Editing a nanobody against a carboxypeptidase-like regulatory domain-containing protein

The starting design was a 118-residue nanobody that sat with all three binding loops (CDRs) against its target, a carboxypeptidase-like regulatory domain-containing protein from Alteromonadales. All structures and outcomes here were computed predictions, none verified by measurement.

Target sequence: MFIKERFIKSIKSIILLGLPLMISACQSDTVETETVCTTSLEPGIIIEIVDKASNDPISCGASVILQDSSYDEVLTHPQDSACSDDMNLSGAYERSGFYNVTVSKEGYEDWYAYDVEIESGTCHVKTISLKASMERK

Starting design: QVQLQESGGGLVQAGGSLRLSCAASAAISRFPAVGWYRQAPGKERAAAAAAASGGITNAADSVKGRFTISRDNAKNTVYLQMNSLKPEDTAVYYCAALDPYSGEYDYWGQGTQVTVSS

Predicted starting complex, target first:
Amino acid sequence: MFIKERFIKSIKSIILLGLPLMISACQSDTVETETVCTTSLEPGIIIEIVDKASNDPISCGASVILQDSSYDEVLTHPQDSACSDDMNLSGAYERSGFYNVTVSKEGYEDWYAYDVEIESGTCHVKTISLKASMERK
Amino acid sequence: QVQLQESGGGLVQAGGSLRLSCAASAAISRFPAVGWYRQAPGKERAAAAAAASGGITNAADSVKGRFTISRDNAKNTVYLQMNSLKPEDTAVYYCAALDPYSGEYDYWGQGTQVTVSS
Repeated sequence: MFIKERFIKSIKSIILLGLPLMISACQSDTVETETVCTTSLEPGIIIEIVDKASNDPISCGASVILQDSSYDEVLTHPQDSACSDDMNLSGAYERSGFYNVTVSKEGYEDWYAYDVEIESGTCHVKTISLKASMERK
Repeated sequence: QVQLQESGGGLVQAGGSLRLSCAASAAISRFPAVGWYRQAPGKERAAAAAAASGGITNAADSVKGRFTISRDNAKNTVYLQMNSLKPEDTAVYYCAALDPYSGEYDYWGQGTQVTVSS
């Protein structure tokens, strides 16, 4: 009786190791999603950039750096297109993570946000809106 | 002005492969996303594949596993590798780039014809 329990525990341990493989094979029984996802890419972050004192939009000429570990993304206004100061910048398309955000603009102190979490949804990342209220030098 | 120019279209037999190229006049690294759209005869233009600057790609269900989008920043070029082509893939294919300020695909090529014969 005691030997059977020890042997059964050993077999159960071996079976449990084998059972993870069997459970992995049964992963085909996971709940099927009926969600239809679009081919479009969604932004992880949208950033409004304003003057802190006036609340006036100032996005033209601003530069945004999005950093997540070794990943870097730089957002700037394309020089050969029209710019409106009330346009937001968008980035981190379909990329979840924890971002440090830096906004820089001539005449302003750098603005920072740390550990901004971008979460994944079923089809796309869940967009976060940030407001960078920048202080003049 | 950003300019996109597609190449590599043509006639191919069903089951064949084709690679489309899109040369950009500006650094493609400045676009948060690039994509390929297609317009079949009598149909509206629809997304085929897209690539974010962070490396995430997506493709329409009808082409998943057959079409692969890639970016080559050094060559300033976007590619669409099309395998196991079907007659229903017959369309004009357009390269497009997303503007970070609008969040829309504002830059388009003129298109390249792909024809898949049975």

Residues are numbered sequentially along each chain, not by an antibody scheme. The binder's Pro32, Ala52 and Leu98 gathered around target Tyr93, while CDR2 also met target Thr39, Leu41 and Glu94. In CDR3, Pro100 hydrogen-bonded through its backbone to target Ser90, and Tyr101 lay among target residues including His77, Met87 and Leu89. The binder's N-terminus and Arg30 held target Asp80.

The first mutant, A33W, enlarged a CDR1 alanine that grazed target Leu41. With it, the binder was predicted to bind far more loosely. No reliable pose emerged, suggesting too little room for an indole ring.

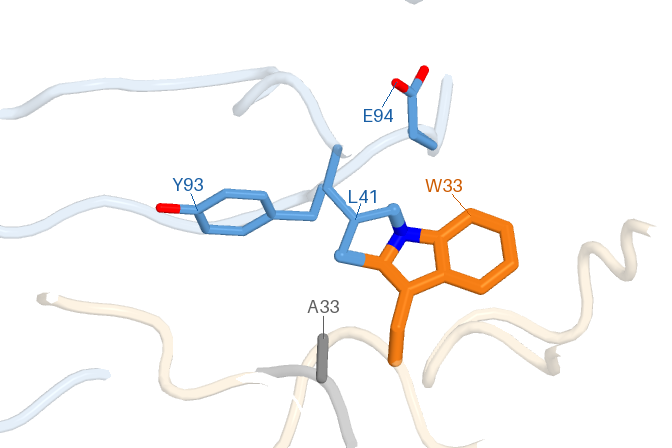
A33W with target Leu41, Tyr93 and Glu94, showing the old side chain in gray, the new in orange and the target's residues in blue. These views use one predicted model apiece and draw its polar contacts as dashes; some don't hold up in repeat predictions, and the text doesn't count them.

A59V changed a CDR2 alanine at the fringe of target Thr39. It was predicted to be neutral for binding and was not kept. Valine remained just as peripheral, although binder Arg30 gained a hydrogen bond to the backbone of target His77.

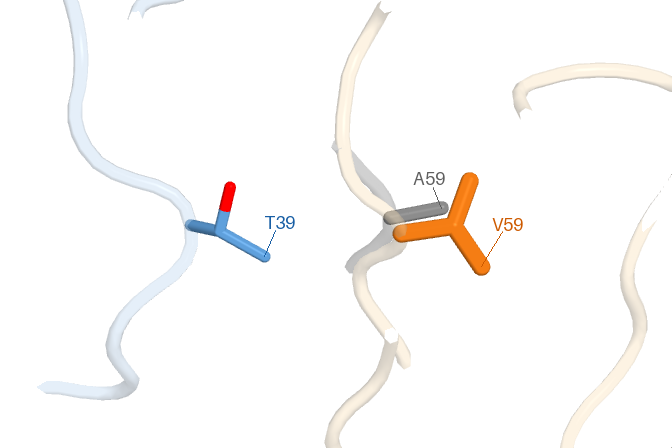
A59V with target Thr39.

L98M/P100I replaced the CDR3 leucine against target Tyr93 and the proline bonded to target Ser90. Predicted binding deteriorated, and the pose was uncertain. Both new residues allow more motion and may have loosened the loop, but neither could be singled out.

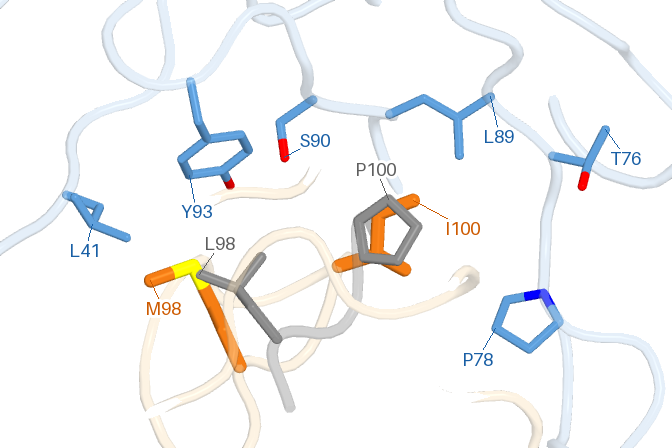
L98M/P100I with target Leu89, Ser90 and Tyr93.

A59Y/Y101W changed the alanine near target Thr39 and the tyrosine that hydrogen-bonded to the backbone of target Ser59. The mutant was expected to bind about the same and was set aside. Tyr59 hardly reached the target, while Trp101 lost the hydrogen bond but kept the packing and added target Thr76. These and smaller shifts elsewhere may have cancelled out.

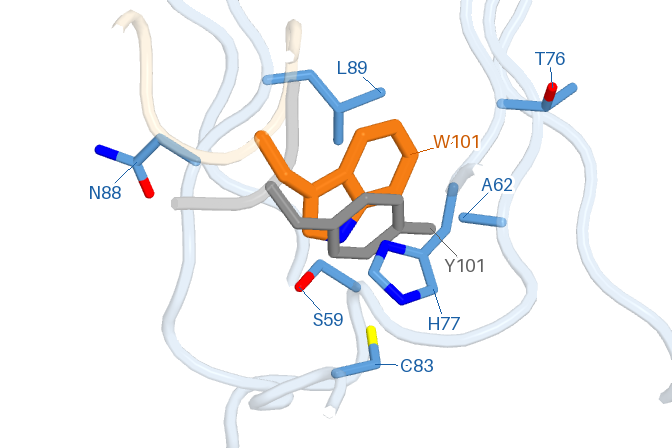
Y101W with target Ser59, Thr76, His77 and Leu89.

S53L replaced a CDR2 serine that skimmed target Tyr71 and Glu73. The computed outcome was a gain, making this the best design so far. Leu53 rested on target Glu73, and binder Tyr107 now met target Pro78. Leucine probably reached far enough to cover the glutamate's nonpolar stem.

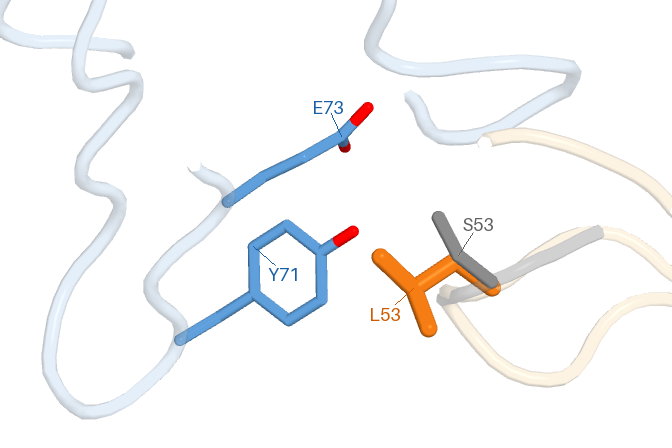
S53L with target Tyr71 and Glu73.

A59I/Y101W revisited the alanine beside target Thr39 and the tyrosine now bonded to the backbones of target Ser59 and Ala62. Its modelled binding trailed the best design so far. Ile59 stayed marginal, and Trp101 traded those bonds for one to the backbone of target Thr76, leaving target Cys83 for Pro78. The larger ring may have fitted less well here, though its earlier neutral pairing left the cause uncertain.

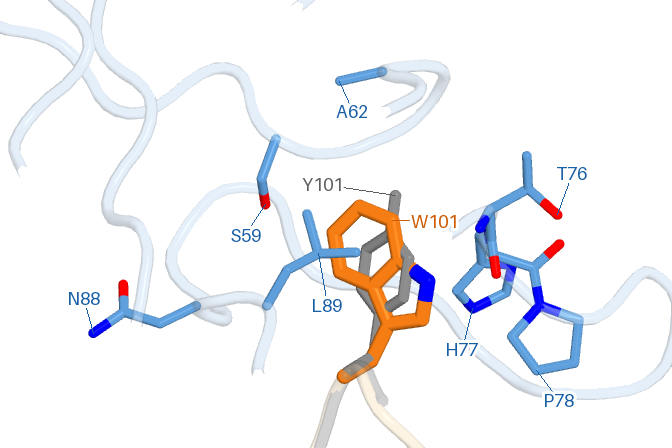
Y101W with target Ser59, Ala62, Thr76 and Pro78.

A52L/Y101Q enlarged the CDR2 alanine against target Tyr93 and removed the ring beside target His77 and Met87. With both edits, the binder was expected to bind much more loosely. It found no dependable pose, which could reflect crowding, lost aromatic packing or both.

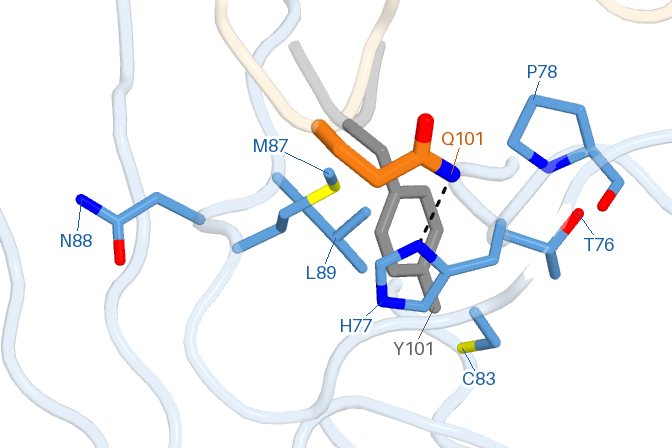
Y101Q with target His77, Cys83, Met87 and Leu89.

L53P/G103S altered the leucine on target Glu73 and a CDR3 glycine brushing target Ser90 and Tyr93. The pair was predicted to be very detrimental, and the binder could not be placed reliably. Adding proline and removing glycine both restrict the backbone, so either loop may have been distorted.

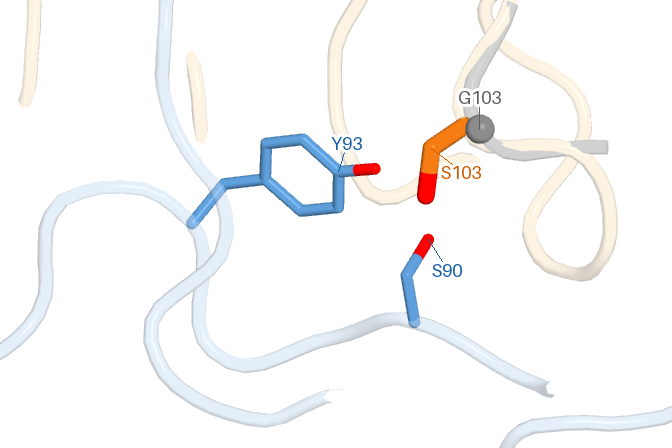
G103S, laid onto the earlier design's pose, with target Ser90 and Tyr93.

N58R/D99S changed a CDR2 asparagine, which touched target Thr39 and bonded to the Thr38 backbone, and a CDR3 aspartate against target Pro78. Predicted binding improved greatly, and both edits were carried forward. Arg58 kept the Thr39 contact, formed a salt bridge with target Glu94 and hydrogen-bonded to the backbone of target Cys123, while Ser99 scarcely met Pro78. Arginine's reach and charge offered a likely explanation, but shedding a negative charge against this acidic target may also have helped.

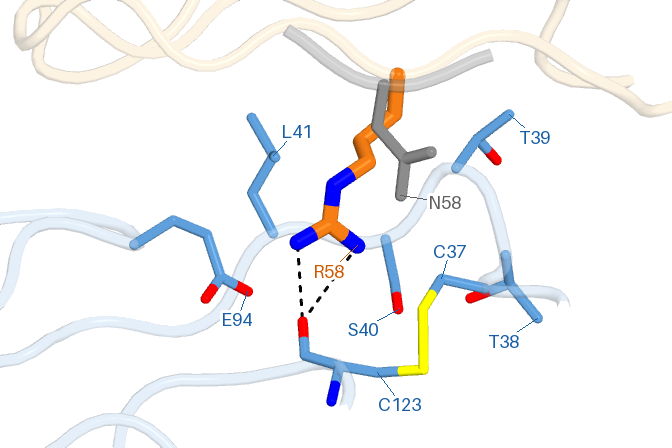
N58R with target Thr38, Thr39, Glu94 and Cys123.

I56G/P100V replaced the CDR2 isoleucine on target Glu94 and the proline contacting target Leu75 and Ser90. This mutant was predicted to bind worse. Val100 preserved the Ser90 bonds and added target Leu89, but Gly56 had no side chain to cover Glu94. That loss, or greater freedom in either loop, may have outweighed the new packing.

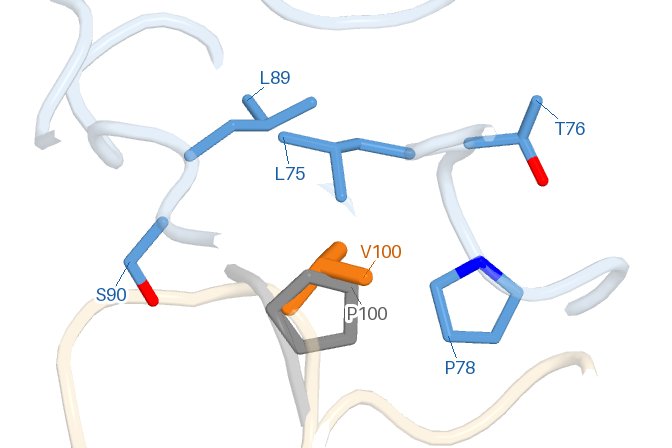
P100V with target Leu75, Leu89 and Ser90.

R58K/Y107S exchanged the arginine paired with target Glu94 and the CDR3 tyrosine on target Pro78. The computed outcome was a large loss. Lys58 still bonded to target Cys123 but formed no salt bridge despite its charge. Ser107 made no lasting contact, and the binder's N-terminus lost contacts with target Asp80, so both sites probably suffered.

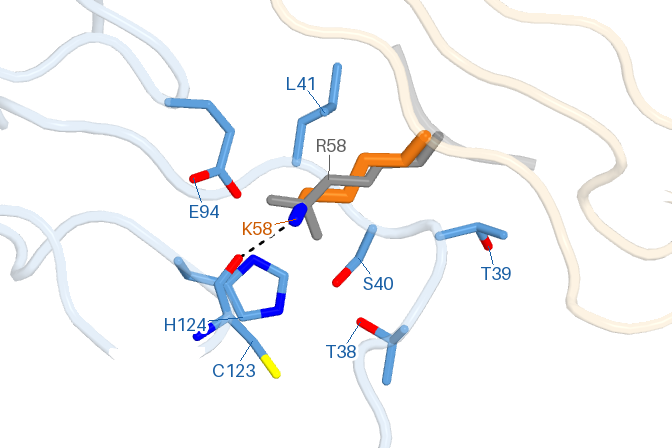
R58K with target Thr39, Glu94, Cys123 and His124.

A51M lengthened a CDR2 alanine that just reached target Leu41. Its predicted binding resembled that of the best design so far, and it was not kept. Methionine engaged Leu41 no better, so its length apparently went unused. Binder Tyr101 meanwhile switched its hydrogen bonding to the backbone of target Ser84.

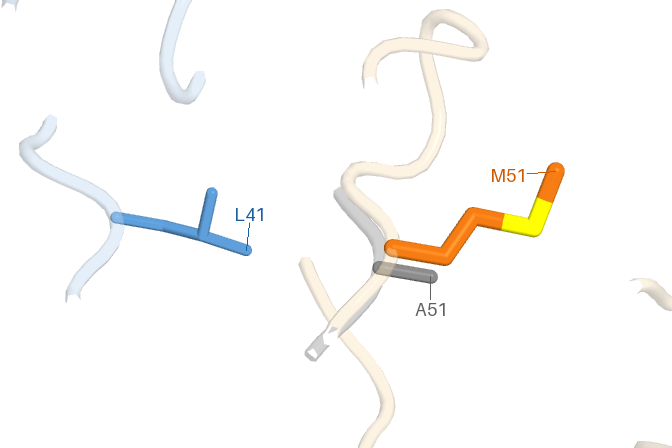
A51M with target Leu41.

R58P/Y107F replaced the arginine linking target Glu94 and Cys123 and trimmed the hydroxyl from the tyrosine on target Pro78. With these edits, modelled binding was far looser. Phe107 still lay on Pro78, but Pro58 lost both polar links, and binder Ala47, Ile56 and Pro100 each lost packing. Proline may also have bent CDR2 out of shape.

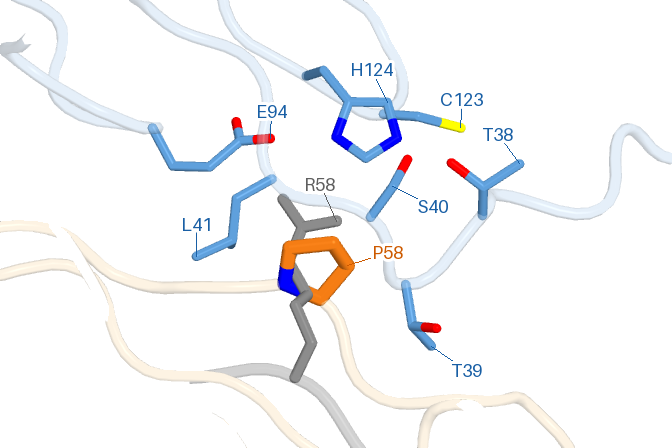
R58P with target Thr39, Glu94 and Cys123.

R58V changed only that arginine, which also leaned on target Thr39. It was predicted to be detrimental to binding. Valine packed against target Thr39 and Leu41 but could supply neither salt bridge nor side-chain hydrogen bond, suggesting that those polar links mattered in their own right.

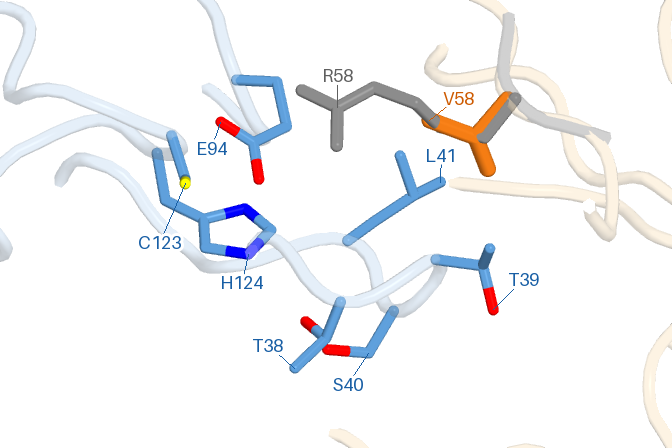
R58V with target Thr39, Leu41, Glu94 and Cys123.

L98A shortened the CDR3 leucine against target Tyr93. Predicted binding deteriorated sharply. Alanine kept no stable contact, and binder Tyr101 lost a hydrogen bond to the backbone of target His77. Leucine probably both covered the aromatic ring and supported its own loop.

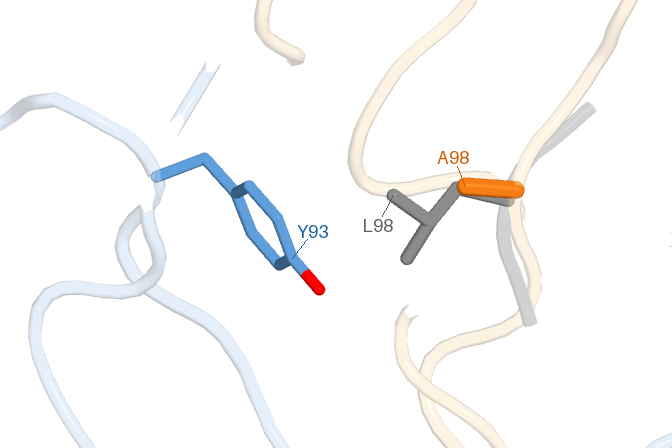
L98A with target Tyr93.

A33K put a long, charged side chain in place of the CDR1 alanine near target Leu41. The binder was expected to bind far worse, with no convincing pose. Since tryptophan had fared similarly, size seemed the shared problem.

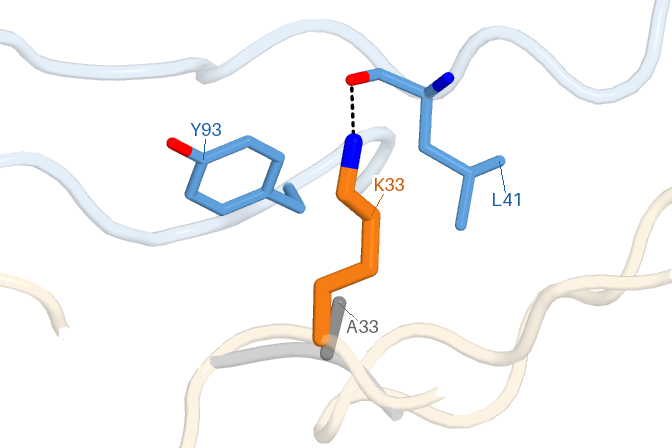
A33K with target Leu41 and Tyr93.

A50L/I56T changed the CDR2 residues resting on target Leu41 and Glu94, respectively. The predicted outcome was a gain, and both edits were kept. Leu50 offered Leu41 a larger nonpolar side chain, while Thr56 stayed against Glu94 and hydrogen-bonded to its backbone. Either could have outweighed the loss of a hydrogen bond between binder Pro100 and target Ser90.

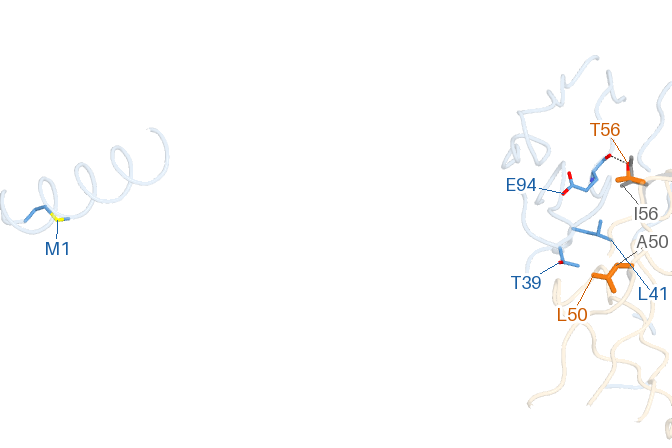
A50L/I56T with target Thr39, Leu41 and Glu94.

R58Y/Y101Q replaced the arginine bridging to target Glu94 and the tyrosine now among target His77, Cys83, Ser84, Met87 and Leu89. Its computed binding fell far behind the best design so far. Tyr58 hydrogen-bonded to target Cys123 and His124, and Gln101 to target His77. These bonds apparently could not make up for the missing salt bridge and reduced packing at position 101.

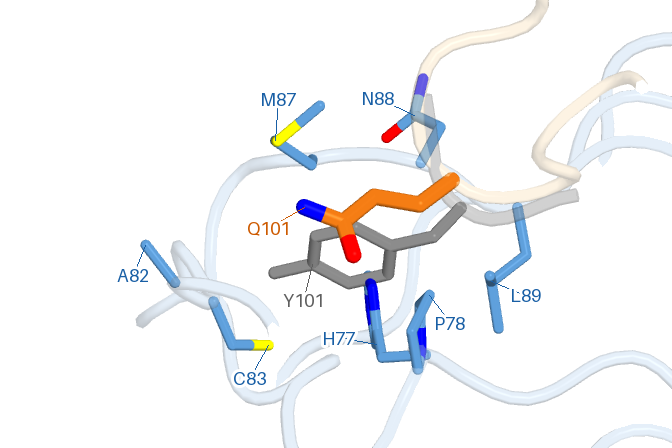
Y101Q with target His77, Pro78, Met87 and Leu89.

The best design overall carried A50L/S53L/I56T/N58R/D99S and was predicted, in a confident pose, to bind far better than the start.

Final design: QVQLQESGGGLVQAGGSLRLSCAASAAISRFPAVGWYRQAPGKERAAAALAALGGTTRAADSVKGRFTISRDNAKNTVYLQMNSLKPEDTAVYYCAALSPYSGEYDYWGQGTQVTVSS

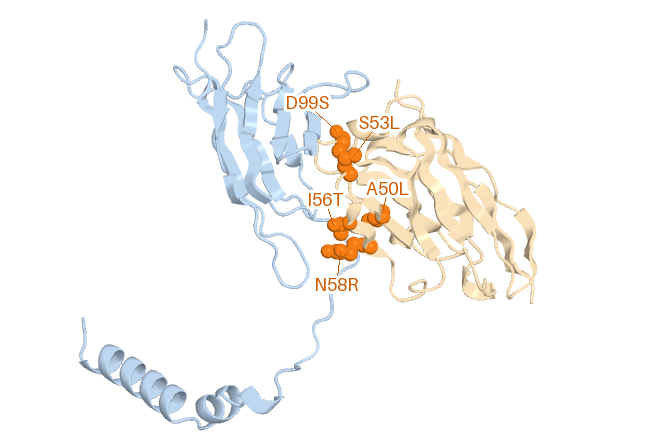
The final complex, with the target pale blue, the binder pale orange and side chains that differ from the start as orange spheres.

For this target, the predictions favored arginine at binder position 58, reaching target Glu94 and Cys123, and leucine at 98 against target Tyr93. They also favored leucine at 53 over target Glu73 and, as a pair, leucine at 50 on target Leu41 with threonine at 56 on Glu94. Binder Ser99 was supported only alongside Arg58. In CDR3, Pro100, Tyr101 and Tyr107 were worth keeping for their hydrogen bonds and ring packing, though none was edited alone.

The predictions disfavored bulky side chains at binder position 33, a shortened Leu98 and every tested replacement of Arg58, even lysine. Mutants that put proline or glycine into CDR2, or enlarged Ala52 or Gly103, also fared poorly, always with a second edit present. Larger side chains at binder positions 51 and 59 brought no predicted benefit.